Mutations in a minibinder against the toxin RelE

The target was the addiction module toxin RelE from Weissella confusa.

Target sequence: MEEQLTFPDGLKPVLPNVFLSRVTRFIADNDLKDISEDIYDELEAAVDFLAETNTLPPEYKLHLLVKQPWLGYLEFHLFDDILIIAKYNNRQNTFKFLWIKTHEELHDGNIE

Starting binder sequence: MSDLEEDLRAYRRAIRERFERWLAYAARRAGRERPDDMPLPPARPEDLDPGSEGYRAYFEYFVGKYERHRDFYLRRFLRRRARERARARAA

A model of the two together, with the target as the first chain:
């Protein structure tokens, strides 16, 4: 049985400019222009879920990463093989979006 | 037909259109590493036919979250639709 991660009330999702730049590069590098609006809409939906419910629905498979270099980061499934890597800060109760990657890119250890 | 019925029809159409765009992406990435609990995306041209087993399995996987969280996604869709109508009237 897998436990669903939840956070204290008042969770603040954060999308730093560096993350938004990484989304732009990810779309270009993976030739995803045809679904770019869908990607941005799904990101916005995830932000709304986190802000409204302090978690994500089970379909997002939010969980802790346990292998280097990602030890201590969170990961959830945006679409299919597209993943979001994030970090929770318990002092500020913030959920910070950091990277967008495919499964393959995550396992290659690319931290750009 | 009521405005709500039109909006629900538009919502369902938008989800189907998103699936079709996503299916093209999934087909390009067939064989790539994915989570264990996903049906395999269609890999072959015949699996892109809506009558095929592969298409139906992946379609059901894709639409599942939109069906299970319909109130959430529908609300967001309707907000966007209302903004577009307001922008069109102002133009």
């Amino acid at each position: 049985m897998e436990e669903q991660l939840t956070f204290p009330d008042g969770l603040k999702p954060v999308l730093p400019n560096v993350f938004l730049s990484r989304v732009t590069r990810f779309i270009a590098d993976n030739d995803l222009k045809d679904i770019s609006e869908d990607i941005y809409d799904e990101l916005e939906a995830a932000v709304d879920f986190l802000a409204e419910t302090n978690t994500l629905p089970p379909e997002y498979k939010l969980h802790l990463l346990v292998k280097q270099p990602w030890l201590g980061y969170l990961e959830f499934h945006l679409f299919d093989d597209i993943l979001i890597i994030a970090k929770y800060n318990n002092r500020q109760n913030t959920f910070k979006f950091l990277w967008i990657k495919t499964h393959e890119e995550l396992h290659d250890g690319n931290i750009e | 037909m009521s405005d709500l019925e039109e909006d629900l029809r538009a919502y369902r159409r938008a989800i189907r259109e998103r699936f079709e765009r996503w299916l093209a992406y999934a087909a390009r990435r067939a064989g790539r590493e994915r989570p264990d609990d996903m049906p395999l995306p269609p890999a072959r041209p015949e699996d892109l036919d809506p009558g095929s087993e592969g298409y139906r399995a992946y379609f059901e996987y894709f639409v599942g979250k939109y069906e299970r969280h319909r109130d959430f996604y529908l609300r967001r869709f309707l907000r966007r639709r209302a903004r577009e109508r307001a922008r069109a009237r102002a133009a």

All structures and effects on binding described here were computed, and none was measured.

1. Arg21Gln/Arg29His had a negative predicted effect on complex formation. In the binder's first helix, Arg21 had formed a salt bridge with target Asp38, and Arg29 with target Asp81. Gln21 instead lay against target Ile35, while His29 only grazed target Asn30. Binder Arg32 picked up the pairing with Asp81. Removing positive charge opposite an acidic surface probably hurt, though neither mutation was tested alone. The starting design remained the parent sequence.

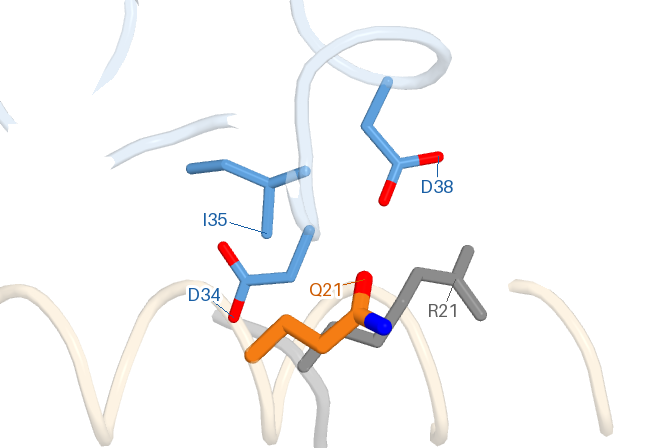
Arg21Gln beside target Asp34, Ile35 and Asp38, with the old side chain in gray, the new one in orange and target residues in blue. Only one of the repeated predictions is pictured each time, with dashes for its possible hydrogen bonds; only those that persist from model to model count as bonds in the text.

2. Predicted binding after Arg18Tyr/His69Ile deteriorated sharply. Arg18, in the first helix, had paired with target Asp38, Asp41 and Glu42. Tyr18 touched target Asp38 and Phe79 and hydrogen-bonded to Glu42, but offered these carboxylates no countercharge. In the loop before the third helix, Ile69 kept the histidine's contacts with target Phe49 and Pro57 but lost its hydrogen bond to Glu59. Either mutation could have contributed, and both were discarded.

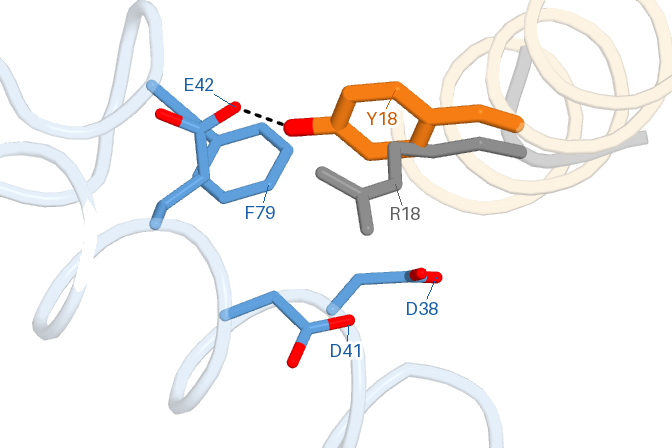
Arg18Tyr with target Asp38, Asp41, Glu42 and Phe79.

3. As a result of Met38Leu, predicted affinity toward the target increased. This residue, in the long loop after the binder's first helix, rested against target Asp80 both before and after. Binder Ala26 gained contact with Asp80, and binder Tyr25 and Pro35 with target Asp81. The salt bridge from binder Asp37 to target Lys61 and the hydrogen bond from binder Tyr58 to Asp80 were lost. The less flexible leucine may have seated the binder more snugly around this target loop. The variant became the parent sequence.

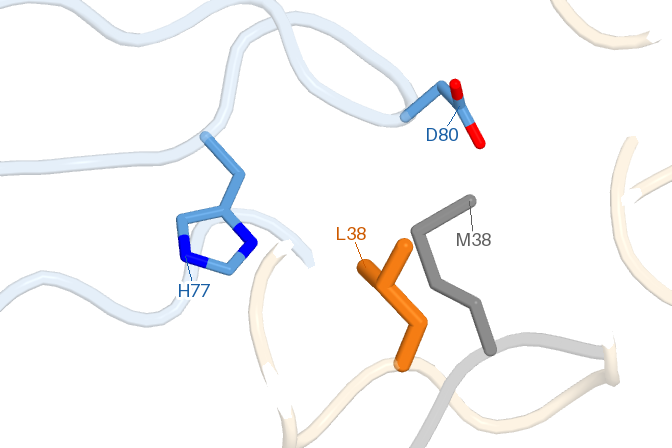
Met38Leu with target His77 and Asp80.

4. On this prediction, His69Phe made binding no different. The phenyl ring preserved the loop's contacts with target Phe49 and Pro57 and also reached Pro58, but could not hydrogen-bond to Glu59. The backbone of binder Lys65 gained a hydrogen bond to that glutamate. The histidine's polar interaction therefore appeared replaceable, at least by a ring suited to this nonpolar patch. His69 was retained.

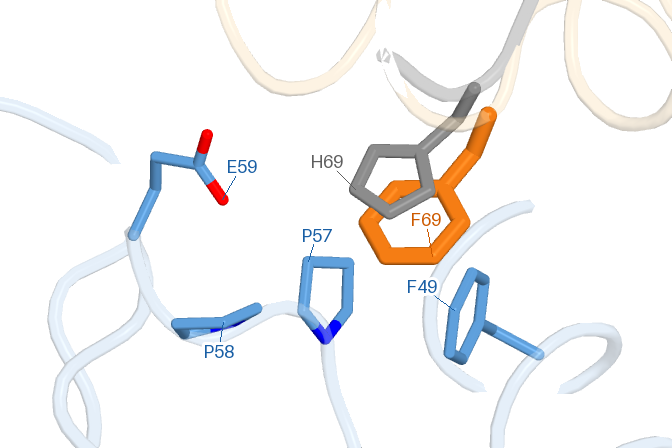
His69Phe with target Phe49, Pro57, Pro58 and Glu59.

5. Per the model, binding after Arg21Tyr/His69Ile fell far below that of the parent sequence. Arg21 had paired with target Asp38, and His69 had met target Phe49, Pro57 and Glu59. The variant could not be placed reliably on the target, so its new contacts were unknown. His69Ile had now appeared in two large losses, which cast suspicion on the β-branched isoleucine, but each time an interface arginine had also been removed. The variant was dropped.

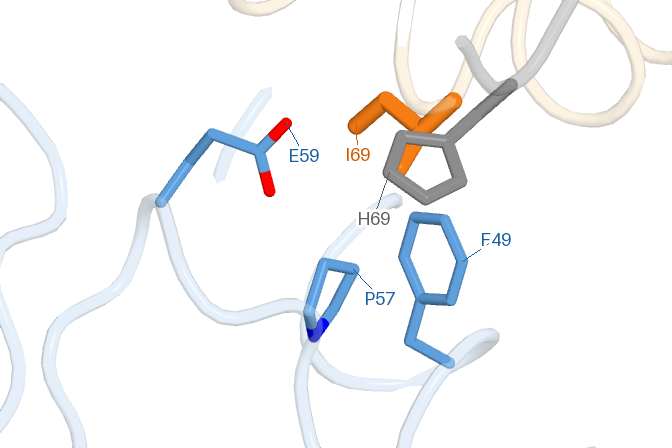
His69Ile with target Phe49, Pro57 and Glu59.

6. Arg29Thr/Asp37Asn had no clear consequence for predicted complex formation. Thr29 gave up the arginine's salt bridge with target Asp81 and only brushed Asp80. In the long loop, Asn37 leaned against target Lys61, where Asp37 had made a backbone hydrogen bond. Binder Arg32 also lost its salt bridge with target Glu104. These interactions seemed dispensable, unless removing the negative charge of Asp37 had compensated for them. The parent sequence was unchanged.

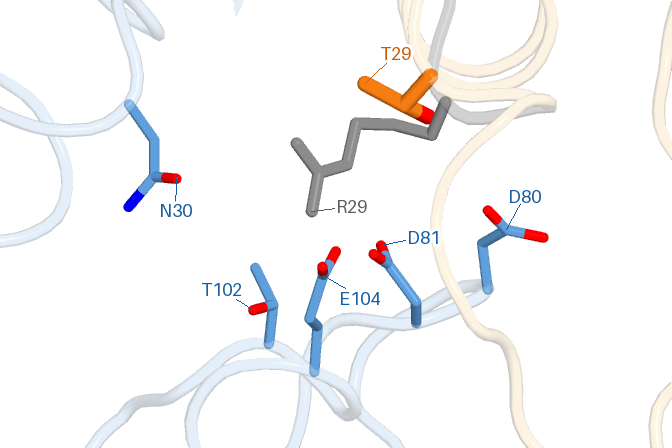
Arg29Thr with target Asn30, Asp80, Asp81, Thr102 and Glu104.

7. Modelled binding after Ala26Ser remained comparable. Ala26, in the first helix, had sat against target Phe79 and Asp80, whereas serine made only marginal contact with Asp80. Binder Trp22 gained contact with Asp80 while losing target Ile35, Asp38 and Ile39. A small polar side chain was evidently tolerated here, although its hydroxyl found no hydrogen-bond partner on the target. Ala26 was kept.

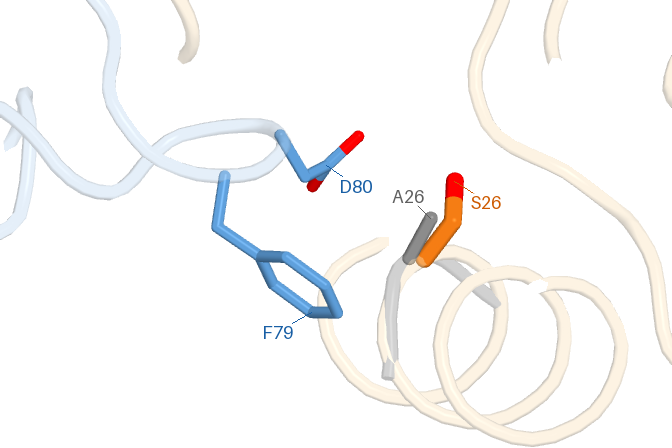
Ala26Ser with target Phe79 and Asp80.

8. With Asp3Asn/Arg12Pro, the binder gained predicted affinity toward the target. Both positions lay early in the first helix, and neither touched the target consistently before or after mutation, so the contacts did not explain the gain. Proline usually bends or breaks a helix and might have altered how this one was presented, but its effect could not be separated from that of Asn3. Both mutations joined Met38Leu in the parent sequence.

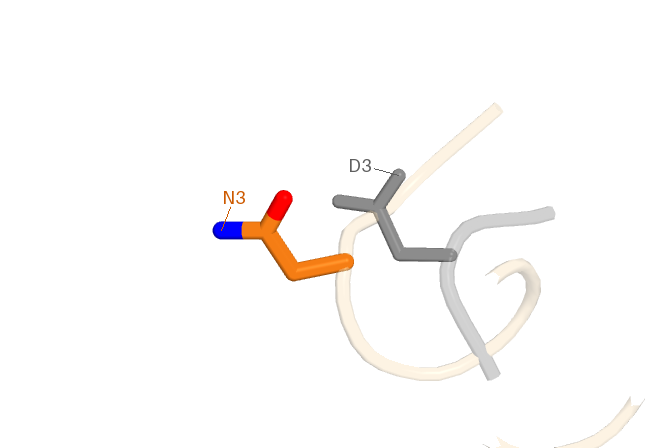
Asp3Asn, with the old binder superimposed on the new pose and no target residue near enough to draw.

9. Arg83Phe was predicted to make binding neither stronger nor weaker. Arg83, toward the end of the third helix, had only skimmed target Glu44, and phenylalanine made no persistent contact. The position probably lay too far out on the rim for either a charge or an aromatic ring to matter. The mutation was not carried forward.

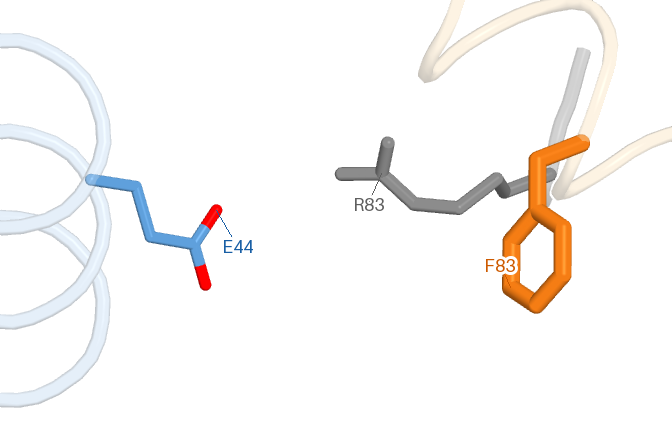
Arg83Phe with target Glu44.

10. Per the model, Ala26Pro moved binding downward relative to the parent sequence. The alanine's contact with target Asp80 gave way to a glancing one with Asp31. Binder Trp22 lost target Asp38 and Ile39, and binder Tyr25 lost Ile35, although binder Arg18 and Tyr66 gained polar contacts with target Glu42. Serine had also disturbed Trp22 without a predicted penalty, so the likelier cause was proline distorting the helix backbone within the interface. The variant was discarded.

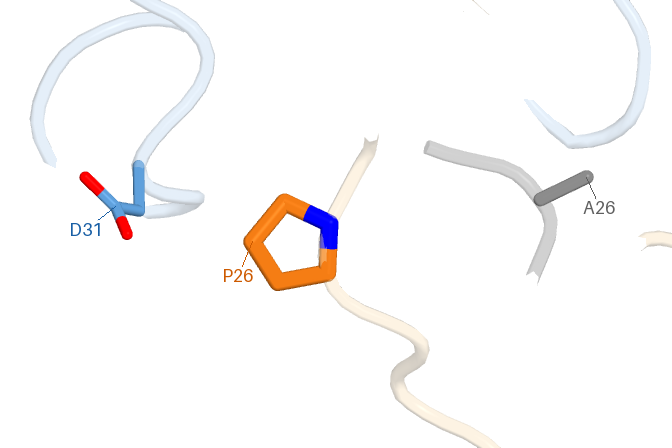
Ala26Pro near target Asp31, with the old binder superimposed on the new pose.

11. Arg18Tyr alone resulted in a predicted loss in complex formation. Tyrosine stayed against target Asp38 and hydrogen-bonded to Glu42, but the arginine's salt bridges with Asp38 and Asp41 disappeared. A neutral ring seemed a poor substitute for a cation in this acidic cluster. The loss was smaller than in variant 2, suggesting that His69Ile had added harm there, although the parent sequences differed. Arg18 was retained.

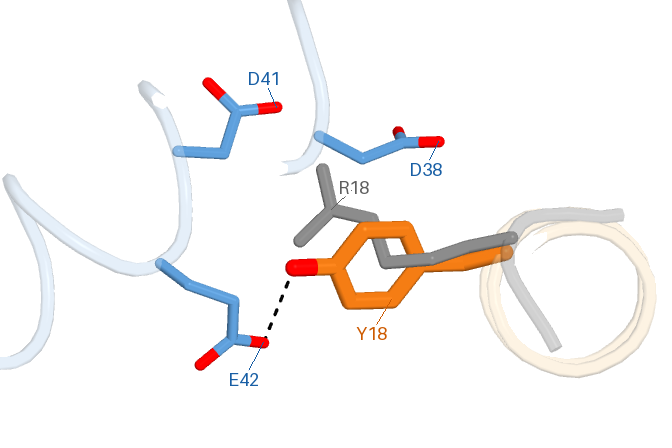
Arg18Tyr with target Asp38, Asp41 and Glu42.

12. Predicted binding after Arg18Lys/His69Asn stayed about level. Lys18 remained against target Asp38 and formed salt bridges with Asp41 and Glu42, consistent with positive charge being the main requirement at this position. Asn69 still touched target Phe49 but lost Pro57 and the hydrogen bond to Glu59. As with Phe69, the backbone of binder Lys65 bonded to Glu59 instead, so a ring at position 69 did not appear essential. Neither mutation was adopted.

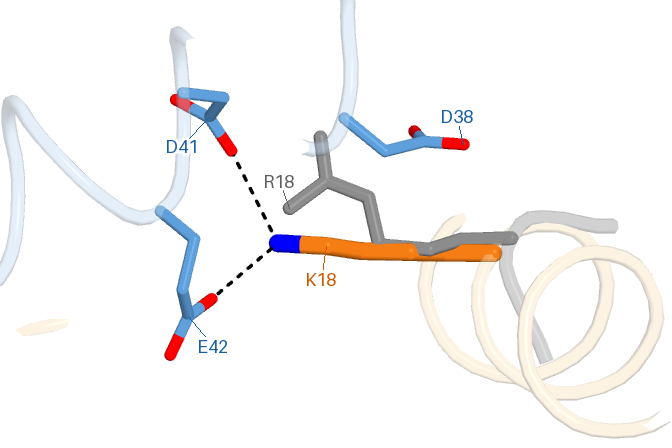
Arg18Lys with target Asp38, Asp41 and Glu42.

13. As a result of Arg21His/Phe72Glu, much predicted affinity was lost. His21 touched target Ile35 and reduced the salt bridge with Asp38 to a hydrogen bond. Phe72, in the third helix, had covered target Ala45, Asp48 and Phe49, of which glutamate kept only Phe49. Binder Tyr25 and Ala26 also lost their hold on target Asp81 and Asp80, respectively. Reduced nonpolar burial and a new negative charge near target Asp48 and Glu52 were plausible causes, alongside the loss of Arg21. The parent sequence stood.

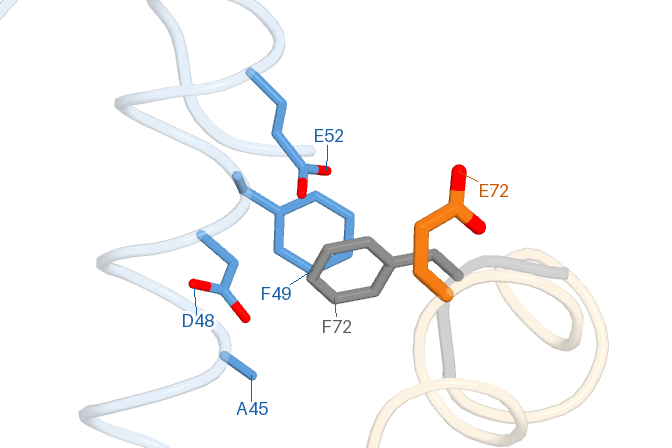
Phe72Glu with target Ala45, Asp48, Phe49 and Glu52.

14. On this prediction, Arg75Lys left binding essentially unchanged. Arg75, in the third helix, had formed a salt bridge with target Glu52, while the shorter lysine found no lasting partner. That ion pair appeared to contribute little, though lysine did preserve the positive charge near the acidic surface. Arg75 was kept.

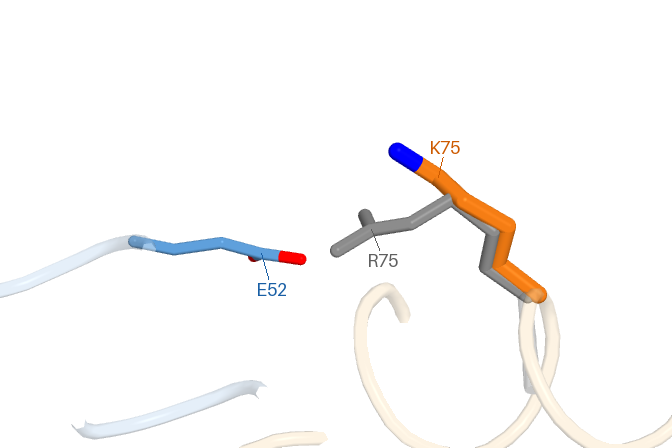
Arg75Lys with target Glu52.

15. Per the model, binding after Phe72Arg/Arg76Lys declined. Arg72 kept target Phe49 and formed a salt bridge with Glu52, but lost Ala45 and Asp48. One helical turn away, Arg76 had paired with target Asp41, Glu44 and Asp48, hydrogen-bonded to the Asp41 backbone and lain against Ala45. Lys76 engaged only Glu44. The new ion pair apparently could not make up for losing both the aromatic ring and the branched guanidinium group, whose separate costs were unknown. The variant was dropped.

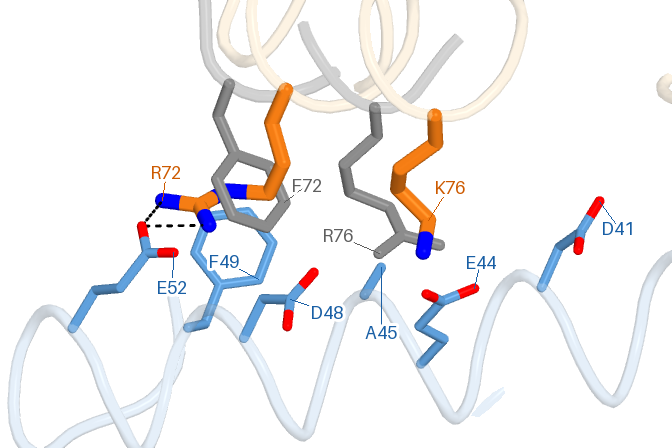
Phe72Arg/Arg76Lys with target Asp41, Glu44, Ala45, Asp48, Phe49 and Glu52.

16. Arg32Leu had an unfavorable predicted effect on complex formation. In the long loop, Arg32 had formed a salt bridge with target Glu104, which leucine scarcely reached. Binder Arg18 gained a salt bridge with target Glu42. Since variant 6 had lost the Glu104 pairing without clear cost, the penalty may have come more from putting a nonpolar side chain in place of a cation beside acidic residues. Arg32 was retained.

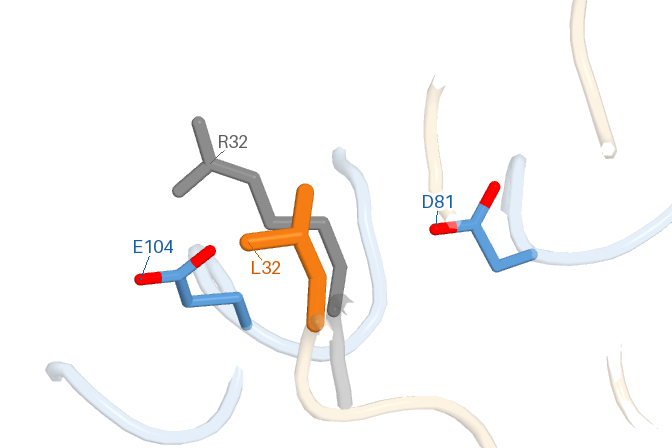
Arg32Leu with target Asp81 and Glu104.

The best design was variant 8, carrying Asp3Asn/Arg12Pro/Met38Leu. It was predicted to bind far better than the starting design, with a confidently modelled interface.

Final binder sequence: MSNLEEDLRAYPRAIRERFERWLAYAARRAGRERPDDLPLPPARPEDLDPGSEGYRAYFEYFVGKYERHRDFYLRRFLRRRARERARARAA

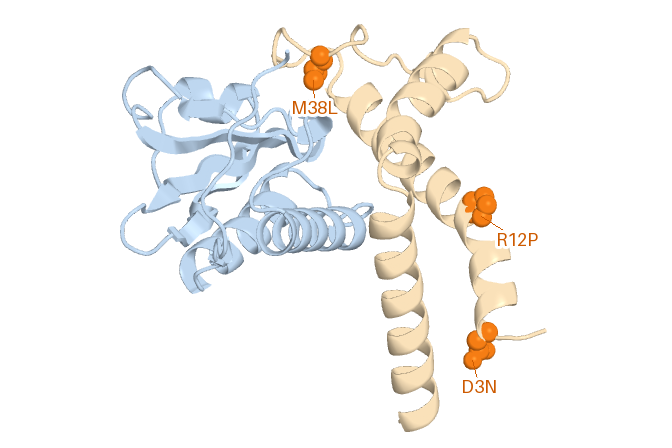
The final complex, with the target in pale blue, the binder in pale orange and the side chains that differ from the start as orange spheres.

Overall, the predictions favored a binder that met RelE's acidic surface with positive side chains and covered its nonpolar patches with aromatic ones. Binder position 18 called for a cation facing target Asp38, Asp41 and Glu42, and position 32 favored arginine over leucine near target Glu104. Arg21 opposite target Asp38, Phe72 over target Ala45 and Phe49, and Arg76 among target Asp41, Glu44 and Asp48 also looked worth keeping, although each was changed only in combination. Binder Trp22 and Tyr25, never mutated, covered the patch around target Ile35 and Ile82. Near target Asp80, the predictions preferred leucine to methionine at binder position 38 and accepted alanine or serine at 26. Binder positions 29, 37, 75 and 83 tolerated the substitutions tried, and 69 accommodated histidine, phenylalanine or asparagine. The benefit of Asn3 with Pro12 remained unexplained. The predictions argued against Tyr18, Pro26 and Leu32 in the binder and, less certainly, against Ile69, a charged residue at 72 and the loss of arginine at 21 or 76.